User: Which surface does my 64-residue minibinder cover on this bacterial zinc ribbon domain-containing protein?

Target: MVPAGSEPAVRAGRRTAPADDAEGPQPGWLARLAHVPPRVDAVRWWLRVALLAGFGLWGLWLISMDFRDGSIAQSFVHGPLLVFHEAGHVVFMLFGEWMTIAGGTLGQLLMPAILGGALLLKNRDPFGAAIGLWLLGVSLLDVAPYVYDALVPQLTLLGGHTGEDGPHDWIYLLGSMGLLKKAQGLGNLVHKLGALVVLVALAWGAWLLKRQHARIDDKVLFEE

Starting binder: DDEERSDELLSRFLAFFFASGFVGGDYRRRAADGTAPETPEFFFFRDALAGVAMLAYFFREFLR

Computed backbone of the complex, before any changes:
């Protein structure tokens, strides 16, 4: 009655899908991550090259900072990340004390993840998603000093206190997990992960732009 | 179309991102010379409201 024949348009669509779907199943995650439009506008391409170059230099600068002395907290990127961090505390208030406190970090990680996810899945723009991934990596770079700071609190927090004389998210979280003595090692790991995510995002973005460049030189551009 | 919608979404986020960075820098500069108008608590509340609004906006765009 309804079953196997109920979606003929879907099967027809799959059979007429882009060239990278020759005979197999629908495009998977790898095809989405590598998606390139059949024609690429040259002006838009150069603007995206400029964007990637700027974020590339900026990301490398942020990675090079000594995260243990709180330098990144005084950088330009900390402002918007702090906004998402505080929003996360509010959003996760509904889920109990532990989640409220973890919500700060979750908020600043979720924002770039939501942006990247929307660009990748809804807009089919993996380059835009790579910019979202860059932001996720920078968010991790921003988190790392506060994880590191939990063992011997020295960083000034939003309320003007240190973790010795006021609330500190990562003292609470690591303490509750029995991991407080490992705070500095975990902070270093979060920093390395953030750096890796930034570099992967830049490499992914660069690879996509190289693939798109080949589509500017498509033979359609040479017809009068 | 998809490219125009994608560019609009990314541009709106980056505009917010850079505006937030400049507001934060301006506050630090004014605090250093004694002219900052907000208390730390008010600054936190403003940031939380702005962040929730932006999360809601982008989450709604994700669902569309």
């Amino acid at each position: 009655m309804v079953p196997a024949g109920s979606e003929p348009a879907v099967r027809a669509g799959r059979r007429t899908a882009p060239a990278d779907d020759a005979e197999g199943p629908q495009p998977g995650w790898l095809a989405r991550l590598a998606h390139v439009p059949p024609r690429v506008d040259a002006v838009r391409w150069w603007l995206r090259v400029a964007l990637l170059a700027g974020f590339g230099l900026w990301g490398l600068w942020l990675i090079s900072m000594d995260f243990r002395d709180g330098s990144i907290a005084q950088s330009f990127v900390h402002g918007p990340l702090l906004v998402f961090h505080e929003a996360g505390h509010v959003v996760f208030m509904l889920f109990g004390e532990w989640m409220t406190i973890a919500g700060g970090t979750l908020g600043q990680l979720l924002m770039p993840a939501i942006l990247g996810g929307a660009l990748l899945l809804k807009n089919r723009d993996p380059f835009g998603a790579a910019i979202g991934l860059w932001l996720l990596g920078v968010s991790l770079l921003d988190v790392a000093p506060y994880v590191y700071d939990a063992l011997v609190p020295q960083l000034t927090l939003l309320g003007g206190h240190t973790g010795e004389d006021g609330p500190h998210d990562w003292i609470y979280l690591l303490g509750s997990m029995g991991l407080l003595k490992k705070a500095q090692g975990l902070g270093n790991l979060v920093h390395k992960l953030g750096a890796l995510v930034v570099l992967v995002a830049l490499a992914w973005g660069a690879w996509l732009l190289k693939r798109q460049h080949a589509r500017i030189d498509d033979k359609v551009l040479f017809e009068e | 179309d998809d490219e125009e919608r994608s560019d609009e979404l990314l541009s709106r986020f980056l505009a917010f991102f850079f505006a937030s960075g400049f507001v934060g820098g301006d506050y630090r500069r004014r605090a250093a010379d004694g002219t900052a108008p907000e208390t730390p608590e008010f600054f936190f509340f403003r940031d939380a409201l702005a962040g929730v609004a932006m999360l809601a906006y982008f989450f709604r765009e994700f669902l569309r």

Model: Its two helices cover a mostly helical, hydrophobic surface with some charged and polar residues. Every structure and binding outcome here is computed, and none is measured. Each variant is compared with the reference, the best design so far, initially your starting binder.

User: Is there any binding benefit from F59I?

Model: No predicted benefit, and no harm. In helix 2, phenylalanine only grazes target I114. Isoleucine packs against it, and binder R28 gains a hydrogen bond to the backbone of target A73, but the reference stays.

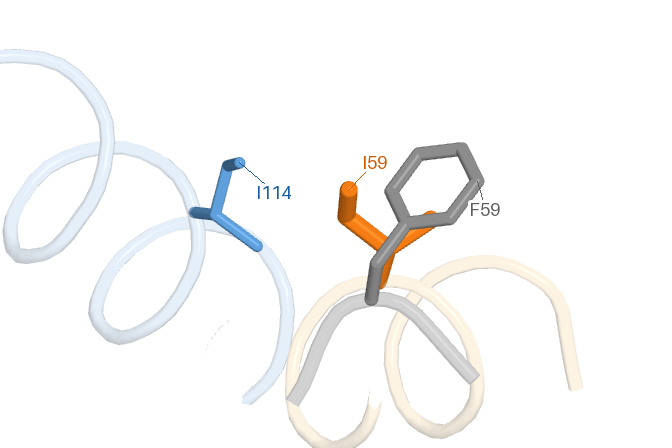
F59I beside target I114, with the old side chain gray, the new one orange and target residues blue. In every panel, a dashed line is a polar contact in that particular model; the text counts only contacts that most of the models share.

User: Is F58M a favourable substitution?

Model: Yes, predicted binding improves greatly, and this becomes the reference. Both side chains reach target M111 and L115 from helix 2. The gains lie elsewhere: binder F18, V52 and M54 now meet target F55, V91 and F84, respectively. Flexible methionine may let both helices settle better than the rigid ring does.

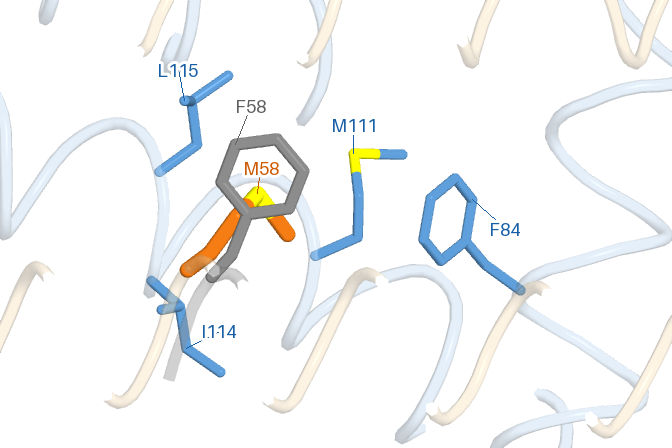
F58M among target F84, M111, I114 and L115.

User: Would you keep F44L or drop it?

Model: Either way; modelled binding hardly shifts, so F44 stays. Leucine preserves this helix 2 position's contact with target L158 and adds target E86, suggesting that the ring is dispensable.

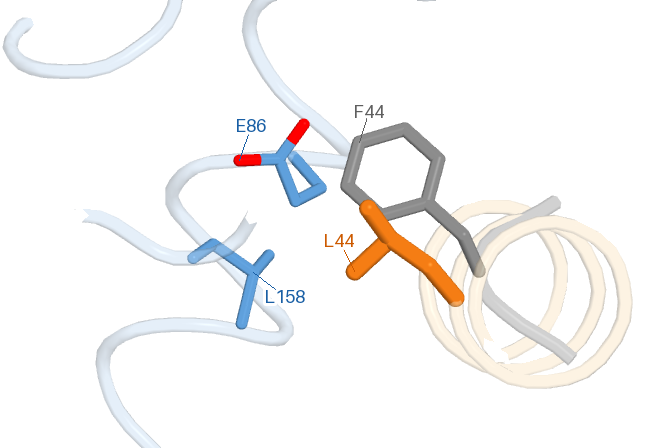
F44L beside target E86 and L158.

User: How does R64N affect the thermodynamic favourability of binding?

Model: It is essentially unaffected in the prediction. The binder's last residue, in a loop, makes a backbone hydrogen bond to target K122, whereas asparagine only brushes that lysine. The bond seems to contribute little.

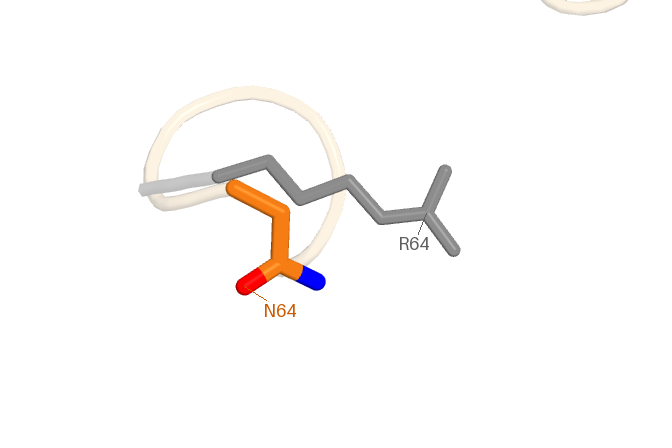
R64N, with no target residue near enough to draw.

User: Does binding gain anything from E3D?

Model: No gain or loss is expected. Both acids, early in helix 1, lie against target R44 and form a salt bridge with it, so the shorter one apparently reaches far enough.

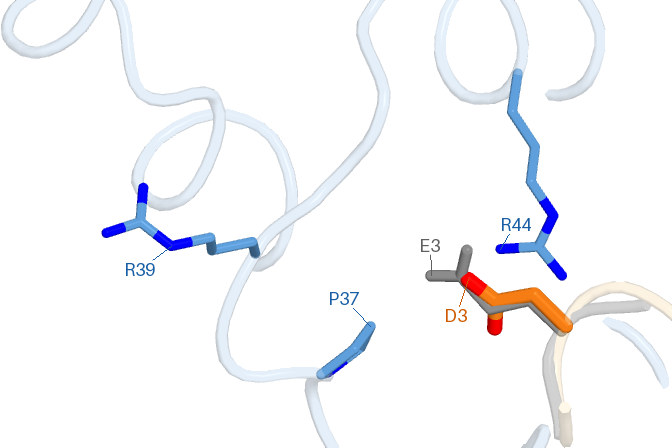
E3D with target P37, R39 and R44.

User: Could you say whether G24V favours binding?

Model: Yes, it is predicted to, and it joins F58M in the reference. Glycine in helix 1 scarcely reaches target G79, while valine rests against it. Binder F44 also picks up target L82, though binder R28 loses its packing against target H78. Valine plausibly fills space left open by the target glycine's lack of a side chain.

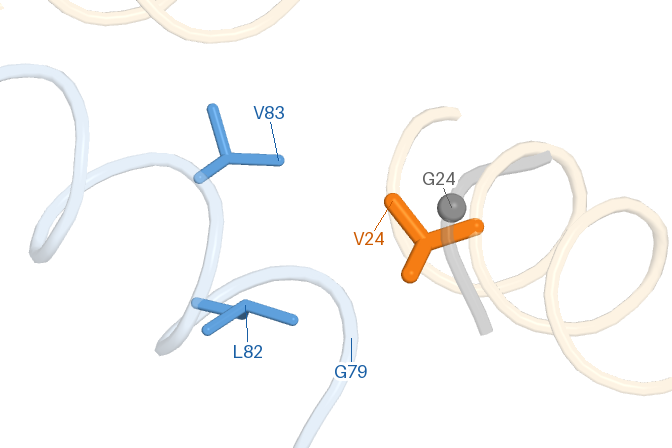
G24V with target G79, L82 and V83.

User: Should I keep or drop R28Y?

Model: Computed binding is similar either way, so R28 remains. In helix 1, arginine donates a hydrogen bond to the backbone of target A73; tyrosine instead skims target L82 and L158. Binder F62 also loses target L121. The contacts don't explain why these losses are tolerated.

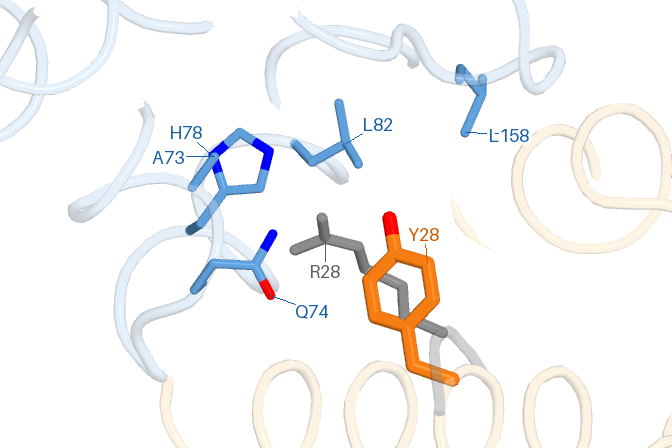
R28Y with target A73, Q74, H78, L82 and L158.

User: What does R5N do to the energetics of binding?

Model: They are predicted to stay about level. Either residue at this helix 1 position makes only glancing contact with target N123. Elsewhere, binder D2 gains a backbone hydrogen bond to that asparagine and binder L10 engages target L119 and I131, while binder S20 loses target P80.

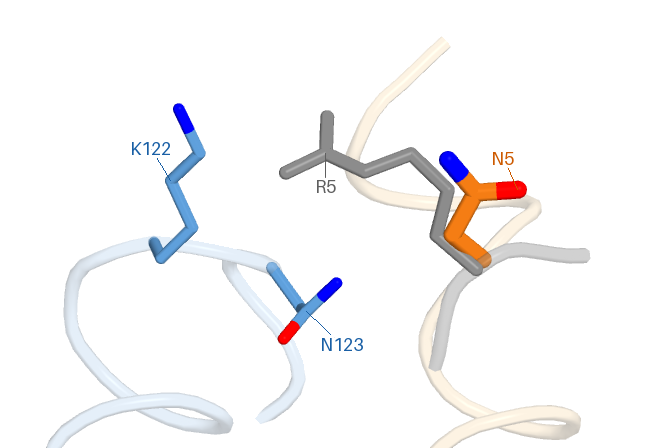
R5N near target K122 and N123.

User: Any benefit from F22I?

Model: None predicted, and no penalty. Both side chains sit against target F76 from helix 1, so a branched hydrophobic group seems to serve as well as an aromatic one.

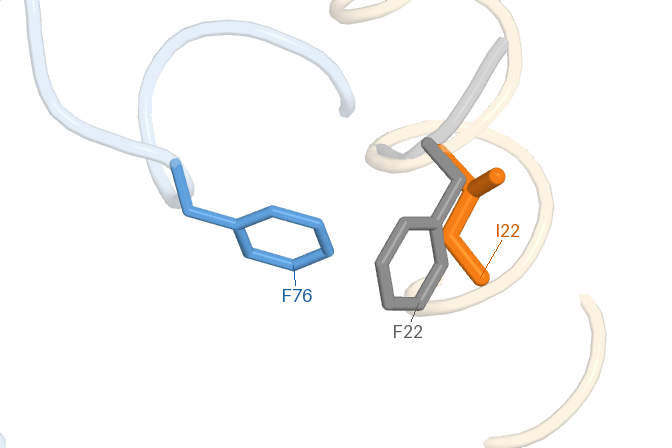
F22I beside target F76.

User: Is L10M favourable?

Model: It is neutral in the model. Leucine in helix 1 lightly touches target L51, L119 and I131, while methionine fits against target G128 and I131. However, binder D7 loses its packing against target R44, and binder L14 against target L51 and F55, which may cancel any gain.

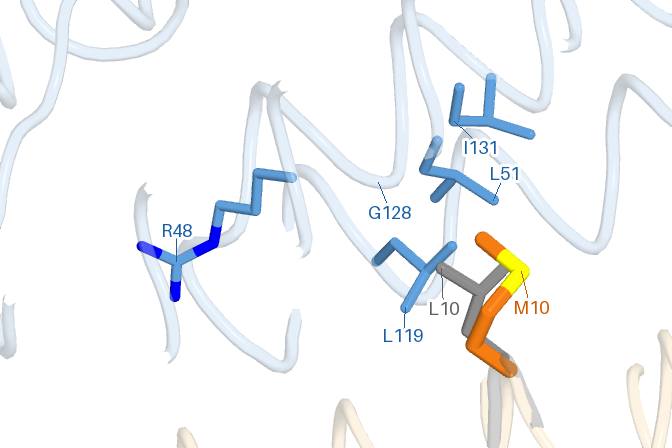
L10M among target R48, L51, L119, G128 and I131.

User: Would you keep F59I on the current reference?

Model: Either would do; predicted binding holds steady, and F59 stays. Phenylalanine now already packs against target I114, as isoleucine does. Binder L10 gains target I131, while binder S20 loses target P80.

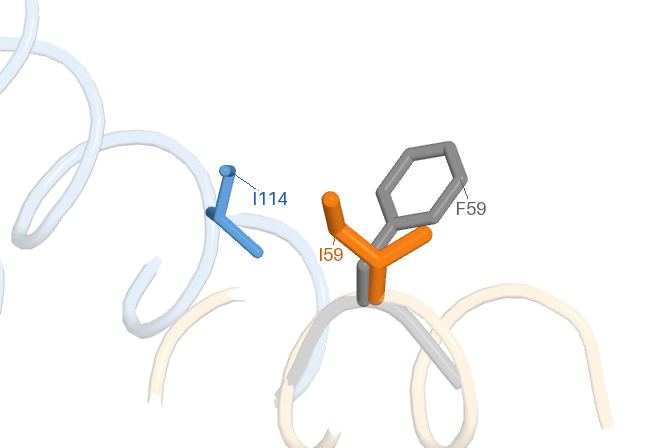
F59I next to target I114.

User: How does the favourability of binding respond to F44M?

Model: It is computed to change little. Phenylalanine contacts target L82, E86 and L158, and methionine retains only L158. Binder S20, V52 and F62 also lose target P80, V91 and L121, respectively. The thinner packing leaves the neutral outcome unexplained.

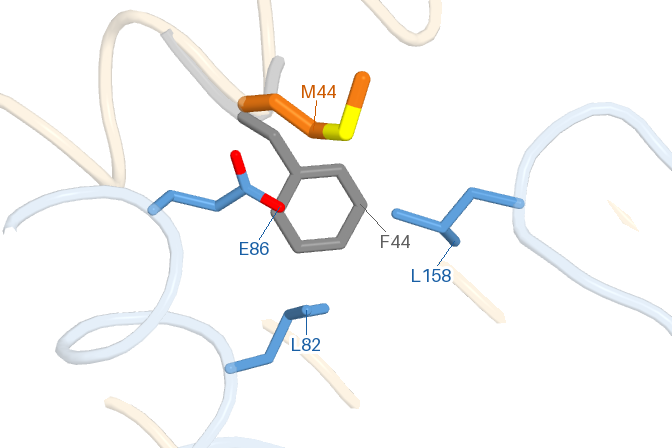
F44M with target L82, E86 and L158.

User: Does D47A bring any benefit?

Model: Yes, a predicted benefit, and this variant becomes the reference. Aspartate in helix 2 presses against target V83, which alanine hardly reaches. Binder L10 gains target I131 and binder S20 loses target P80, but that exchange also accompanies the neutral F59I. The likelier explanation is that alanine avoids the cost of stripping water from a charge beside a hydrophobic residue.

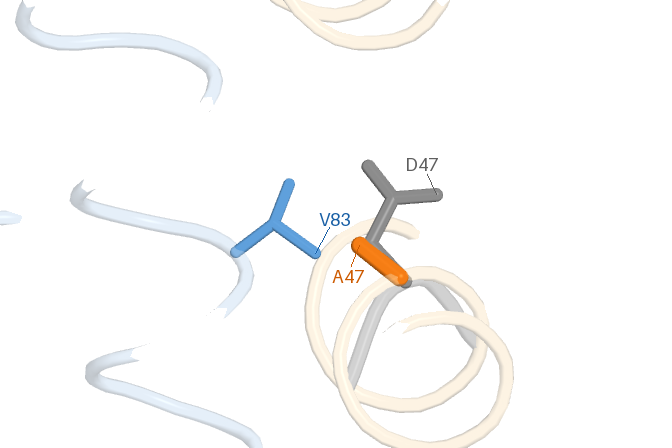
D47A beside target V83.

User: Is A19S a favourable change?

Model: Neither favourable nor harmful, by prediction. Neither residue makes lasting target contact from this helix 1 position, although binder L10 loses its packing against target I131.

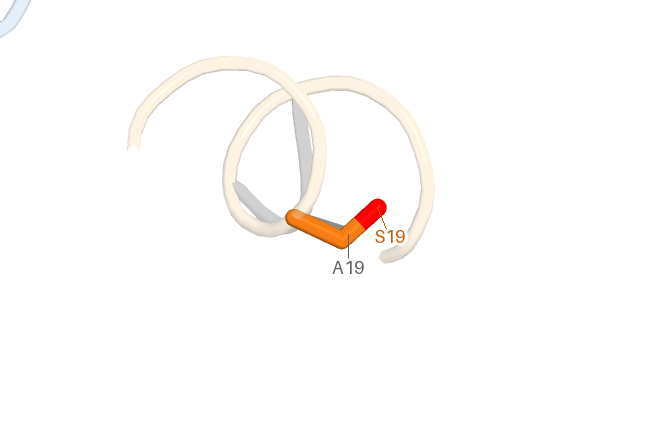
A19S, with no target residue close enough to show.

User: Keep M54Y or drop it?

Model: Drop it; predicted binding suffers. Methionine in helix 2 lies against target F84, whereas tyrosine meets target M111. Binder M58 gains target I114, but binder L9, F59 and F62 lose target L115, I114 and L121, respectively. The bulkier, stiffer side chain may disturb how the helices sit.

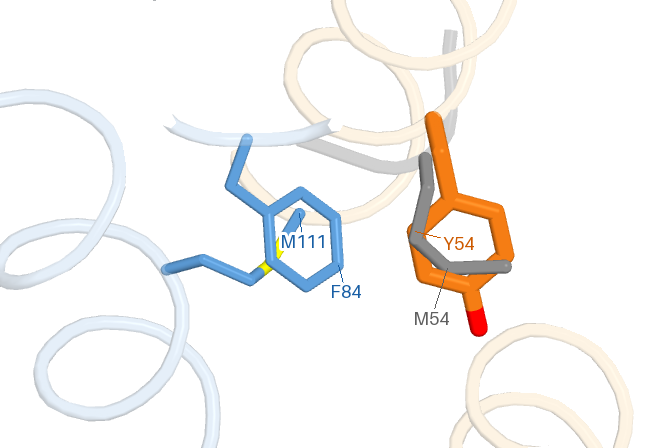
M54Y with target F84 and M111.

User: Which design is best overall?

Model: G24V+D47A+F58M, which is predicted to bind far better than the start and has a confidently modelled interface.

Sequence: DDEERSDELLSRFLAFFFASGFVVGDYRRRAADGTAPETPEFFFFRAALAGVAMLAYMFREFLR

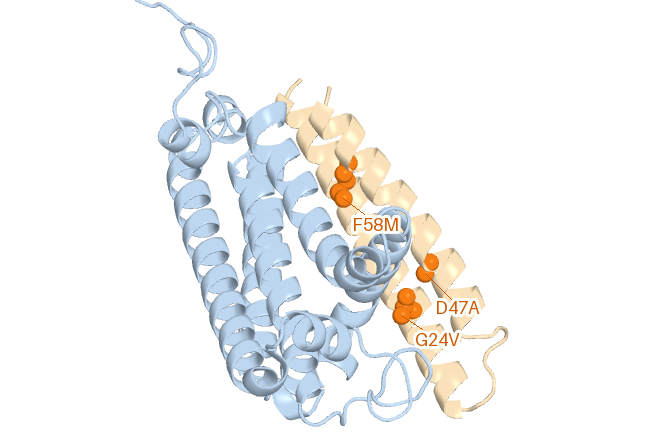
The whole final complex, with the target pale blue, the binder pale orange and the side chains of G24V+D47A+F58M as orange spheres.

User: What does this target want from a binder?

Model: The predictions favour broad hydrophobic packing. In helix 1, binder F13, F16, F17 and F18 cover a patch including target F55, W58, P80, F84 and L135. In helix 2, binder V52 meets target A87, V90 and V91, while binder M54, L55 and M58 cover target F84, M111 and L115. At the polar end, binder E3 and D7 pair with target R44, D7 also pairs with target R48, and binder S6 hydrogen-bonds to target D125.

On the binder, the predicted preferences are flexible methionine at 58 and 54, a compact hydrophobic side chain at 24, and a small uncharged one at 47. Positions 10, 22, 44 and 59 tolerate the hydrophobic alternatives tried. The predictions argue against aromatic bulk at 54 or 58, glycine at 24, and an acid against target V83.